An isoleucine in a loop of the target, a glutaredoxin domain-containing protein from Flavobacteriaceae, offered the starting antibody Fv both a hydrophobic side chain and a backbone hydrogen bond. Around it lay leucines, a methionine, two histidines and several polar loop residues. All structures and effects on binding described here were computed, not measured.

Target sequence: MKKSTAIILFLMLCLGQQLSAQQNQSKTTPVSEKKVMIVYGSDECHHCTDTKKYLKENNIEFVFYDIDKNQEALKEMLFKLKNANISLNNLSIPVIDKQGVIFTNDIPFEAFLKKLN

Starting Fv: VH: QVQLVQSGAEVKKPGASVKVSCKASGYLFEVYGMHWVRQAPGQGLEWVGWISPIDGETFYAQKFRGRVTMTRDTSISTAYMELSRLRSDDTAVYYCARQNWFSSPPYAALGPWGRGTLVTVSS VL: QAVLTQPPSVSGAPGQRVTISCTGSSSNSVNLNYVHWYQQLPGTAPKLLIYEVKYRPSGVPDRFSGSKSGTSASLAITGLQAEDEADYYCQSFDSSLDELVFGGGTQLTVL

Folding the sequences together gives this model.
């Protein structure tokens, strides 16, 4: 490619801001090229256990963190919520990281489950 | 493992103030809202207000505005509720209860709860 | 007047079924999809029993169940046991006041 094309691609990457694959490639071994869905919740929360059941029944691969038992997962969740401009005053669990898209259980639960597909 | 330990019972005269404490352990204190609920002897539960975990903002039930102040000290994981100009009908057990995120805001459900602090106001 | 109205008492024999109602006022700004239930055993703090009408936290027996119809939510207890003798409160949010609101409570007696 000519130098001007390379400059445009570099500027697009610098302006690309929220492309999580590009932001993640610099310093760590890649975890996966397919990001696994992350579910933050509590084993005492029925919506959280129903979410796990729904994901299992639909063969959707996921990782579950119990934020009552795992303070590092809690801090990770809080960091992602802050970056997504989701207030703790508007929070309910589970919190989903679907390939970098962060959302919460803030709508009727049946509609929330459909967002997991 | 989550525990809310409240200060001991208090006896006050009308016109005085009381400050009840709620010390939290087993979780990251500043990120969960803390609610206060009271119960007069033989009576039902009455919501007093809550303090926001991040910014320390407070929301008080209309009945208590002007007499209640809620604060927190994150360095010792402790929430406080102070009620001033006490009357005999402020005699109650005062509970702290943590926000649990099980329900969508603003429709909070509460738990776990402290064991309560009896405040007796008598002349 | 009360935003959430509960019967003051109910009773049942061991093994029976009882229900406790929680009724919103007709001009109420309470969303009954978000009614929660608490059990308060004698001399103890309340405990979350049911949230969002019908969901049980881990550790609550499935003989406790919840439902709603019209302007009313209900807590049902089947297979009634002596340890169920307690006060039961419904709770929601009143959007006209921006306040959490509790029902007046229901004393359950096991005969």
């Amino acid at each position: 490619m000519k130098k001007s094309t390379a400059i445009i691609l570099f500027l697009m990457l610098c302006l690309g801001q929220q492309l999580s694959a590009q932001q993640n490639q610099s310093k760590t071994t890649p975890v996966s090229e397919k990001k696994v869905m992350i579910v933050y919740g509590s084993d005492e929360c029925h919506h959280c256990t129903d979410t796990k059941k729904y994901l299992k029944e639909n063969n959707i691969e996921f990782v579950f963190y119990d934020i009552d038992k795992n303070q590092e997962a809690l801090k990770e969740m809080l960091f992602k919520l802050k970056n997504a401009n989701i207030s703790l005053n508007n929070l309910s669990i589970p919190v989903i990281d679907k390939q970098g898209v962060i959302f919460t259980n803030d709508i009727p639960f049946e509609a929330f489950l459909k967002k997991l597909n | 493992q989550v525990q809310l330990v409240q200060s001991g019972a208090e006896v006050k005269k009308p016109g005085a103030s009381v400050k009840v404490s709620c010390k939290a352990s087993g979780y990251l204190f500043e990120v969960y809202g803390m609610h206060w609920v009271r119960q007069a002897p033989g009576q039902g539960l009455e919501w007093v207000g809550w303090i926001s975990p991040i910014d320390g903002e407070t929301f008080y039930a209309q009945k208590f505005r002007g007499r209640v102040t809620m604060t927190r000290d994150t360095s010792i994981s402790t929430a406080y509720m102070e009620l001033s100009r006490l009357r005999s009908d402020d005699t109650a057990v005062y509970y702290c209860a943590r926000q649990n995120w099980f329900s969508s805001p603003p429709y909070a459900a509460l738990g776990p709860w402290g064991r309560g602090t009896l405040v007796t106001v008598s002349s | 007047q009360a935003v959430l109205t509960q019967p003051p008492s109910v009773s049942g024999a061991p093994g029976q079924r009882v229900t406790i109602s929680c009724t919103g006022s007709s001009s109420n700004s309470v969303n009954l999809n978000y009614v929660h239930w608490y059990q308060q055993l004698p001399g103890t703090a309340p405990k979350l029993l049911i949230y969002e009408v019908k969901y049980r936290p881990s550790g609550v027996p499935d003989r406790f169940s919840g439902s709603k119809s019209g302007t009313s939510a209900s807590l049902a207890i089947t297979g009634l046991q002596a340890e169920d003798e307690a006060d039961y409160y419904c709770q929601s949010f009143d959007s006209s006041l921006d306040e959490l609101v509790f029902g007046g409570g229901t004393q359950l007696t096991v005969l």

Antibody residues are marked HC (heavy chain) or LC (light chain), and unmarked residues belong to the target. Numbering runs sequentially along each chain. Each round was compared with the baseline, the best design up to that point.

Round 1 combined HC W101V with LC R56H. HC Trp101 had rested against Ile67, Leu74, Met77, Leu91 and Ile93, its backbone hydrogen-bonded to that of Ile93, while LC Arg56 only grazed His46. The pair was disfavored by the calculation. No reliable pose emerged, but valine was plausibly too small to replace the indole ring.

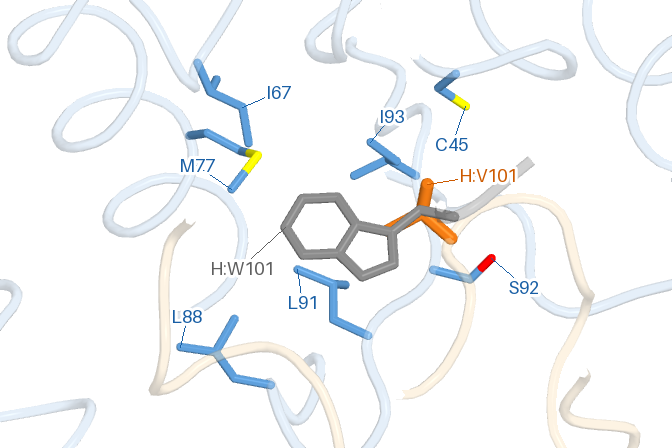
HC W101V near Ile67, Met77, Leu91 and Ile93, with the old side chain gray, the new one orange and target residues blue. Each close-up shows one of several predicted models, with close polar atoms joined by dashes; the text counts only contacts that most of the models share.

Round 2 introduced HC S103G and LC Y55R. The serine had lightly touched Leu91 and Ser92, and the tyrosine had lain against His46 and His47. These substitutions were predicted to destabilize the complex severely. The binder could not be placed with confidence, so either a looser loop or the loss of aromatic packing on the histidines could have been responsible.

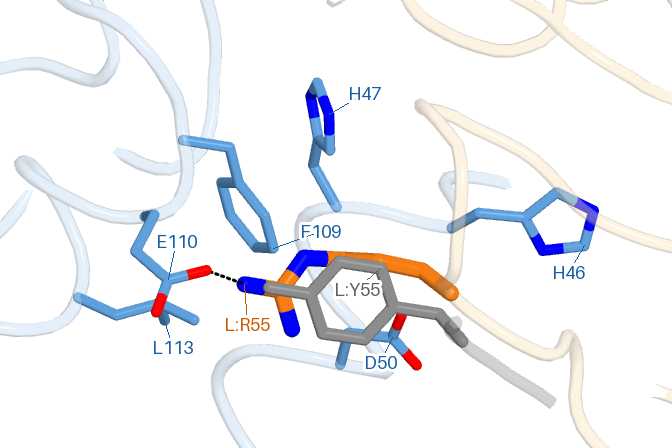
LC Y55R beside His46, His47 and Asp50.

In round 3, HC F102M replaced a ring that contacted Glu44, Cys45 and Ile93. Predicted stability was essentially unchanged, and the baseline stood. Methionine kept only Cys45, suggesting that the other contacts of phenylalanine contributed little.

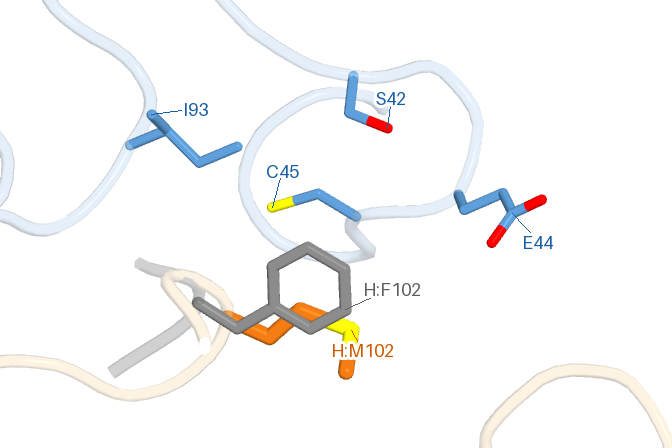
HC F102M with Glu44, Cys45 and Ile93.

Round 4 made LC R56T, where arginine had skimmed His46. The calculation was indifferent. Threonine found no lasting partner, as suited a peripheral position, and a new hydrogen bond from HC Asp55 to Asn89 brought no evident benefit.

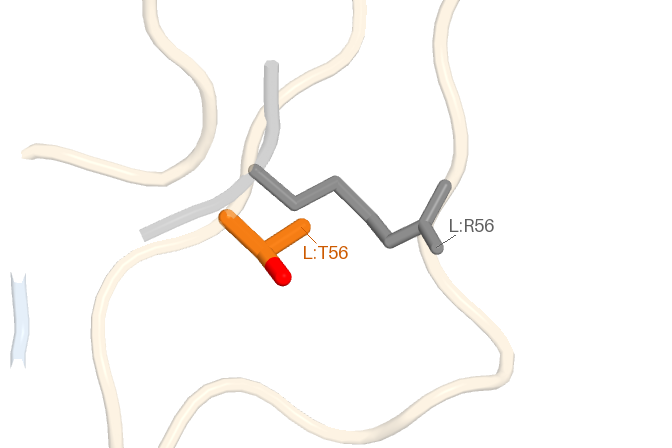
LC R56T, with no target residue near enough to be drawn.

Round 5 tested HC P53L at a proline without stable target contact. It was neither favored nor disfavored, leaving the starting design in place. Leucine also stayed off the target, but the pose shifted. Light-chain hydrogen bonds to His46 and Glu44 appeared, perhaps offsetting lost heavy-chain contacts with Met77 and Ile93.

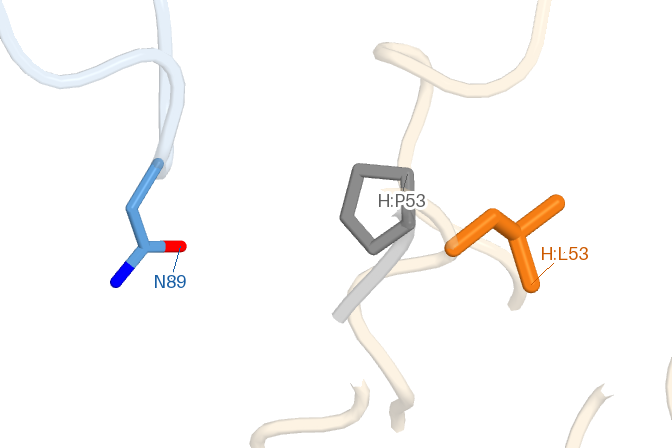
HC P53L near Asn89.

Round 6 paired HC I54L, at a residue contacting Leu88, with HC F102Y, at the ring lying on Glu44, Cys45 and Ile93. The calculation favored this design, which became the baseline. HC Leu54 only brushed Leu88, whereas HC Tyr102 preserved the ring contacts and added a hydrogen bond to Asp68. LC Ser58 traded packing on Glu44 for further hydrogen bonding. A hydroxyl reaching a carboxylate offered a plausible explanation, although neither substitution was tested alone.

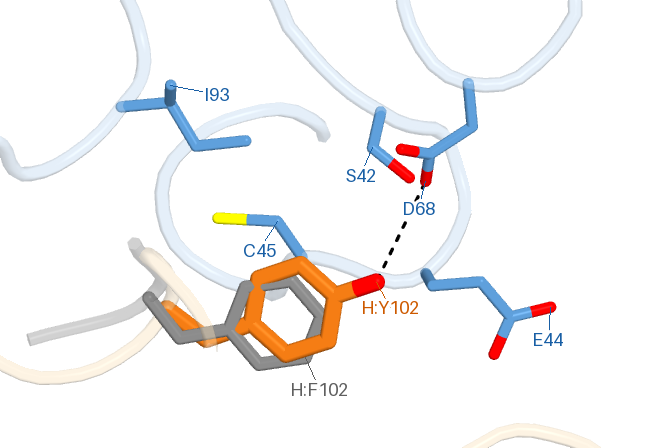
HC F102Y among Glu44, Cys45, Asp68 and Ile93.

In round 7, HC E30D altered a residue with no regular partner, and HC S104T one in glancing contact with His47 and Ser92. The predicted effect was neutral, and neither was retained. HC Thr104 reached Asp106 and Ile107, but HC Tyr102 lost its contacts with Glu44 and Asp68, so gains and losses may have canceled.

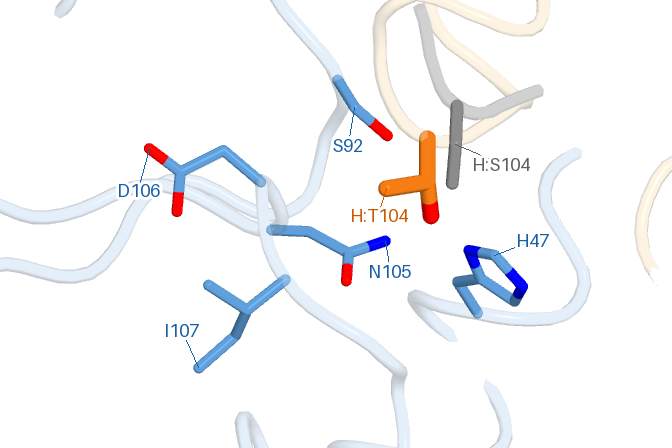
HC S104T with His47, Ser92, Asp106 and Ile107.

Round 8 brought together HC W101Y, at the tryptophan spanning the hydrophobic patch, and HC P105T, at a proline resting on Asn90 and Ser92. The combination was predicted to destabilize the complex. HC Thr105 hydrogen-bonded to both partners of the proline. HC Tyr101 kept Leu91, Ile93 and the backbone bond but no longer reached Ile67, Leu74 or Met77. The lost nonpolar contact probably outweighed the polar gains.

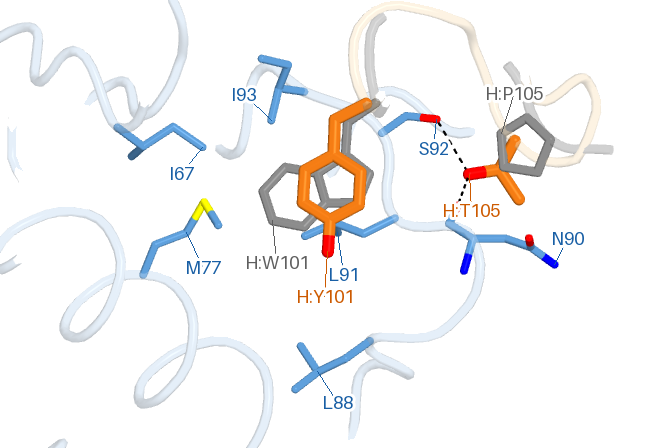
HC W101Y and HC P105T with Ile67, Met77, Asn90, Ser92 and Ile93.

Round 9 made HC S103H and HC S104N. Both serines had grazed Ser92, and the second also His47. The calculation disfavored the result. HC His103 gained nothing, and although HC Asn104 hydrogen-bonded to Ser92, the pose moved and packing on Leu74, Leu88 and Asn89 was lost. The larger side chains may have displaced the loop.

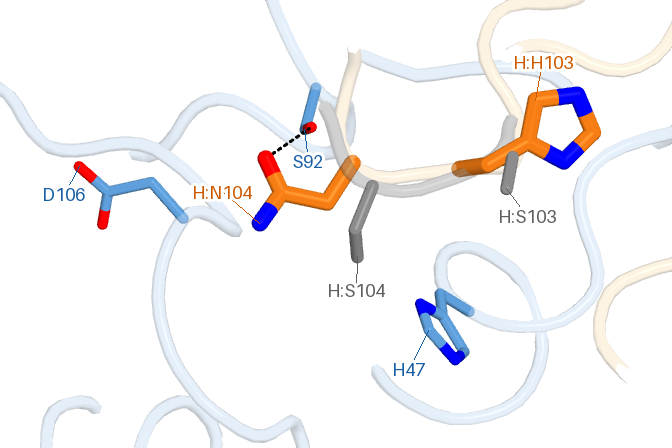
HC S103H and HC S104N near His47, Ser92 and Asp106.

Round 10 joined HC P105T to LC P57L. The heavy-chain proline had lain on Asn90 and Ser92, while the light-chain one scarcely met Glu44. Predicted to stabilize the complex, both substitutions entered the baseline. HC Thr105 kept the packing on Asn90 and hydrogen-bonded to its backbone and to Ser92. Nearby, HC Gln99 engaged Asn90 and HC Asp55 bonded to Asn89. Since LC Leu57 made no persistent contact, the likelier cause was threonine, which supplied hydrogen-bond donors that proline lacked.

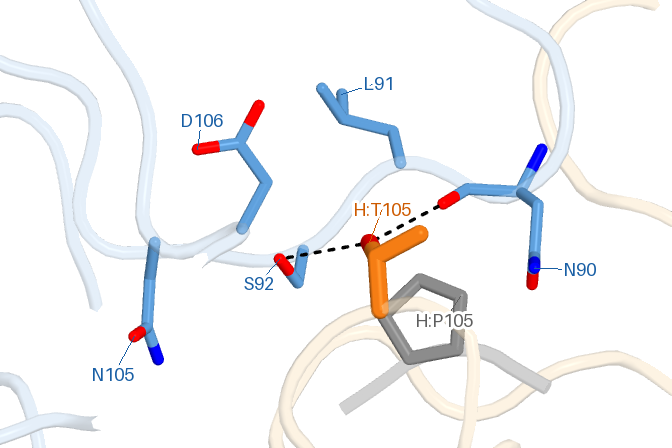
HC P105T beside Asn90, Leu91 and Ser92.

Round 11 applied HC S104T alone, to a serine that now hydrogen-bonded to Asn105. It was strongly favored by the calculation and carried forward. Threonine kept that bond and, with its added methyl group, packed against Asn105, Asp106 and Ile107. The backbones of HC Ser103 and HC Thr105 gained bonds to Ser92 and Asn105, respectively, although HC Tyr102 lost its bond to Asp68. The branched side chain may have settled the loop against the target. The contrast with round 7 suggested a dependence on neighboring HC Thr105, though those designs also differed at HC 30 and LC 57.

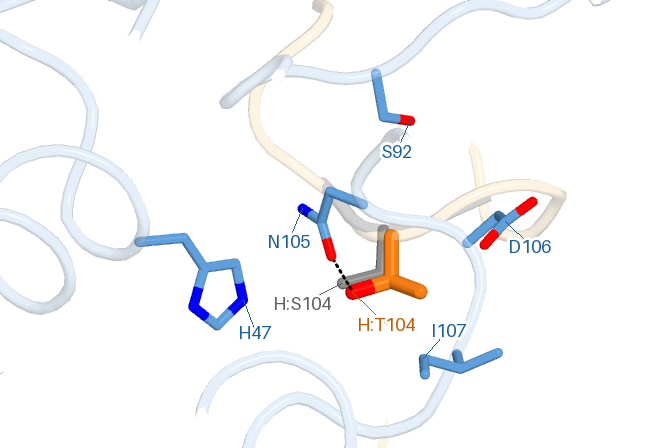
HC S104T with Ser92, Asn105, Asp106 and Ile107.

In round 12, HC V31A shortened a side chain touching Leu78, while HC W101Y replaced the indole on the hydrophobic patch. Together they were predicted to destabilize the complex. In a shifted pose, HC Ala31 met Leu74, HC Tyr101 retained only Ile93, and hydrogen bonds to Asn89 and Asn90 disappeared. Tyrosine again seemed unable to cover the patch, though alanine may have contributed.

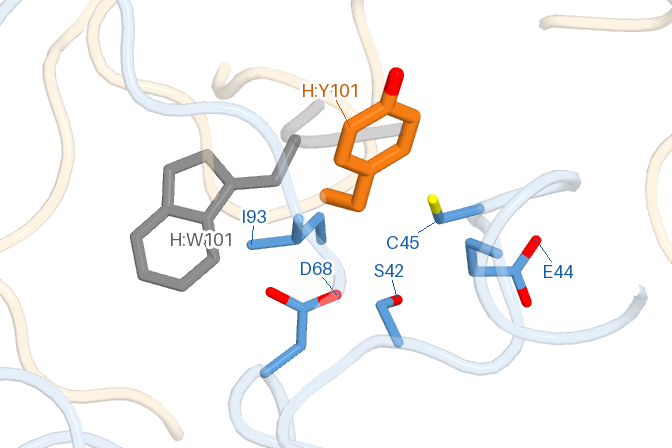
HC W101Y near Cys45, Asp68 and Ile93, with the old binder laid onto the new pose.

Round 13 coupled HC Q99P with HC W101Y. The glutamine had hydrogen-bonded to Asn90 and the Leu91 backbone, next to the hydrophobic contacts of the tryptophan. This variant was disfavored by the calculation. It adopted a different pose, with HC Pro99 disengaged and HC Tyr101 on Cys45 and Ile93. Proline could not reproduce the side-chain bonds and may also have bent the loop.

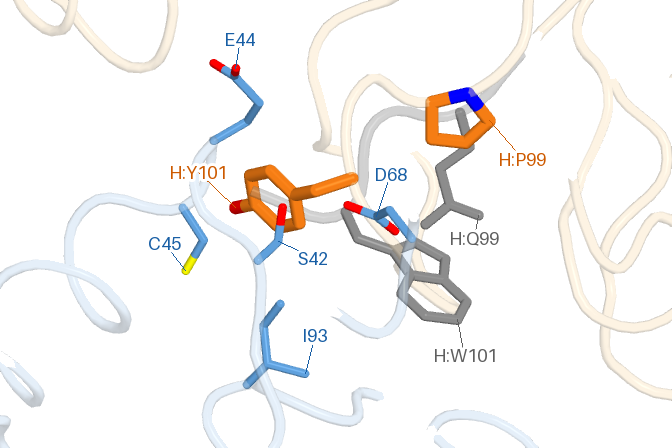
HC Q99P and HC W101Y with Glu44, Cys45 and Ile93, the old binder superimposed on the new pose.

Round 14 combined HC E30D, at a position lacking regular contact, with HC W101Y, at the residue bridging Ile67, Leu74, Met77, Leu91 and Ile93. A large destabilization was predicted. The pose changed, leaving tyrosine against Glu44, Cys45 and Ile93. Loss of the indole was the likelier cause, but the contacts did not explain why the penalty was so much greater here.

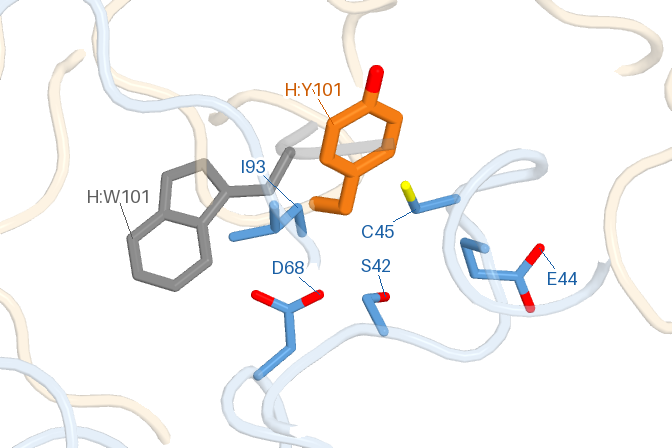
HC W101Y beside Glu44, Cys45 and Ile93, with the old binder overlaid on the new pose.

Round 15 introduced HC W50Y and HC T105K. The tryptophan had leaned on Asn89, and the threonine had engaged Asn90, Ser92, Asn105 and Asp106. The calculation strongly disfavored the pair. HC Tyr50 merely brushed Asn90, HC Lys105 kept only packing on that residue, and HC Thr104 lost Asn105. Lysine was probably too long for this close hydrogen-bond network, although the smaller ring may have shared the cost.

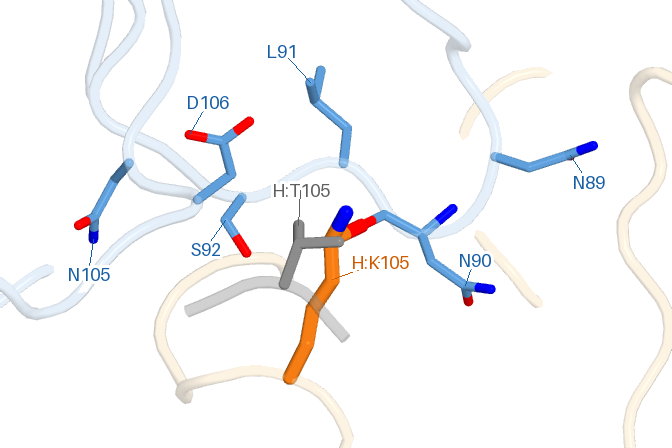
HC T105K among Asn90, Ser92, Asn105 and Asp106.

The best design overall was the baseline from round 11, carrying HC I54L, HC F102Y, HC S104T, HC P105T and LC P57L. The calculation favored it far above the start and modelled its interface with confidence.

Final Fv: VH: QVQLVQSGAEVKKPGASVKVSCKASGYLFEVYGMHWVRQAPGQGLEWVGWISPLDGETFYAQKFRGRVTMTRDTSISTAYMELSRLRSDDTAVYYCARQNWYSTTPYAALGPWGRGTLVTVSS VL: QAVLTQPPSVSGAPGQRVTISCTGSSSNSVNLNYVHWYQQLPGTAPKLLIYEVKYRLSGVPDRFSGSKSGTSASLAITGLQAEDEADYYCQSFDSSLDELVFGGGTQLTVL

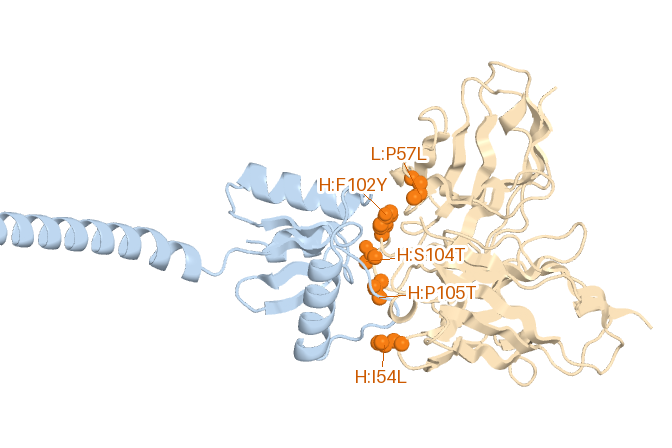
The whole final complex, with the target pale blue, the binder pale orange and side chains that differ from the start as orange spheres.

Against this target, the predictions favored a large hydrophobic anchor followed by compact hydrogen-bonding residues. Tryptophan at HC 101 covered the patch around Ile93, and every design with tyrosine or valine there fared worse, though each carried a second substitution. Threonines at HC 104 and HC 105 together suited the loops bearing Asn90, Ser92 and Asn105 through Ile107. HC 102 was more tolerant, with methionine matching phenylalanine and tyrosine favored alongside HC Leu54.

On the weaker evidence of paired substitutions, the predictions also favored keeping HC Gln99 at Asn90, HC Trp50 at Asn89, HC Ser103 at Ser92 and LC Tyr55 on the histidines. They argued against shrinking the anchor, placing glycine or proline near it, and putting long or bulky side chains at HC 103 through HC 105.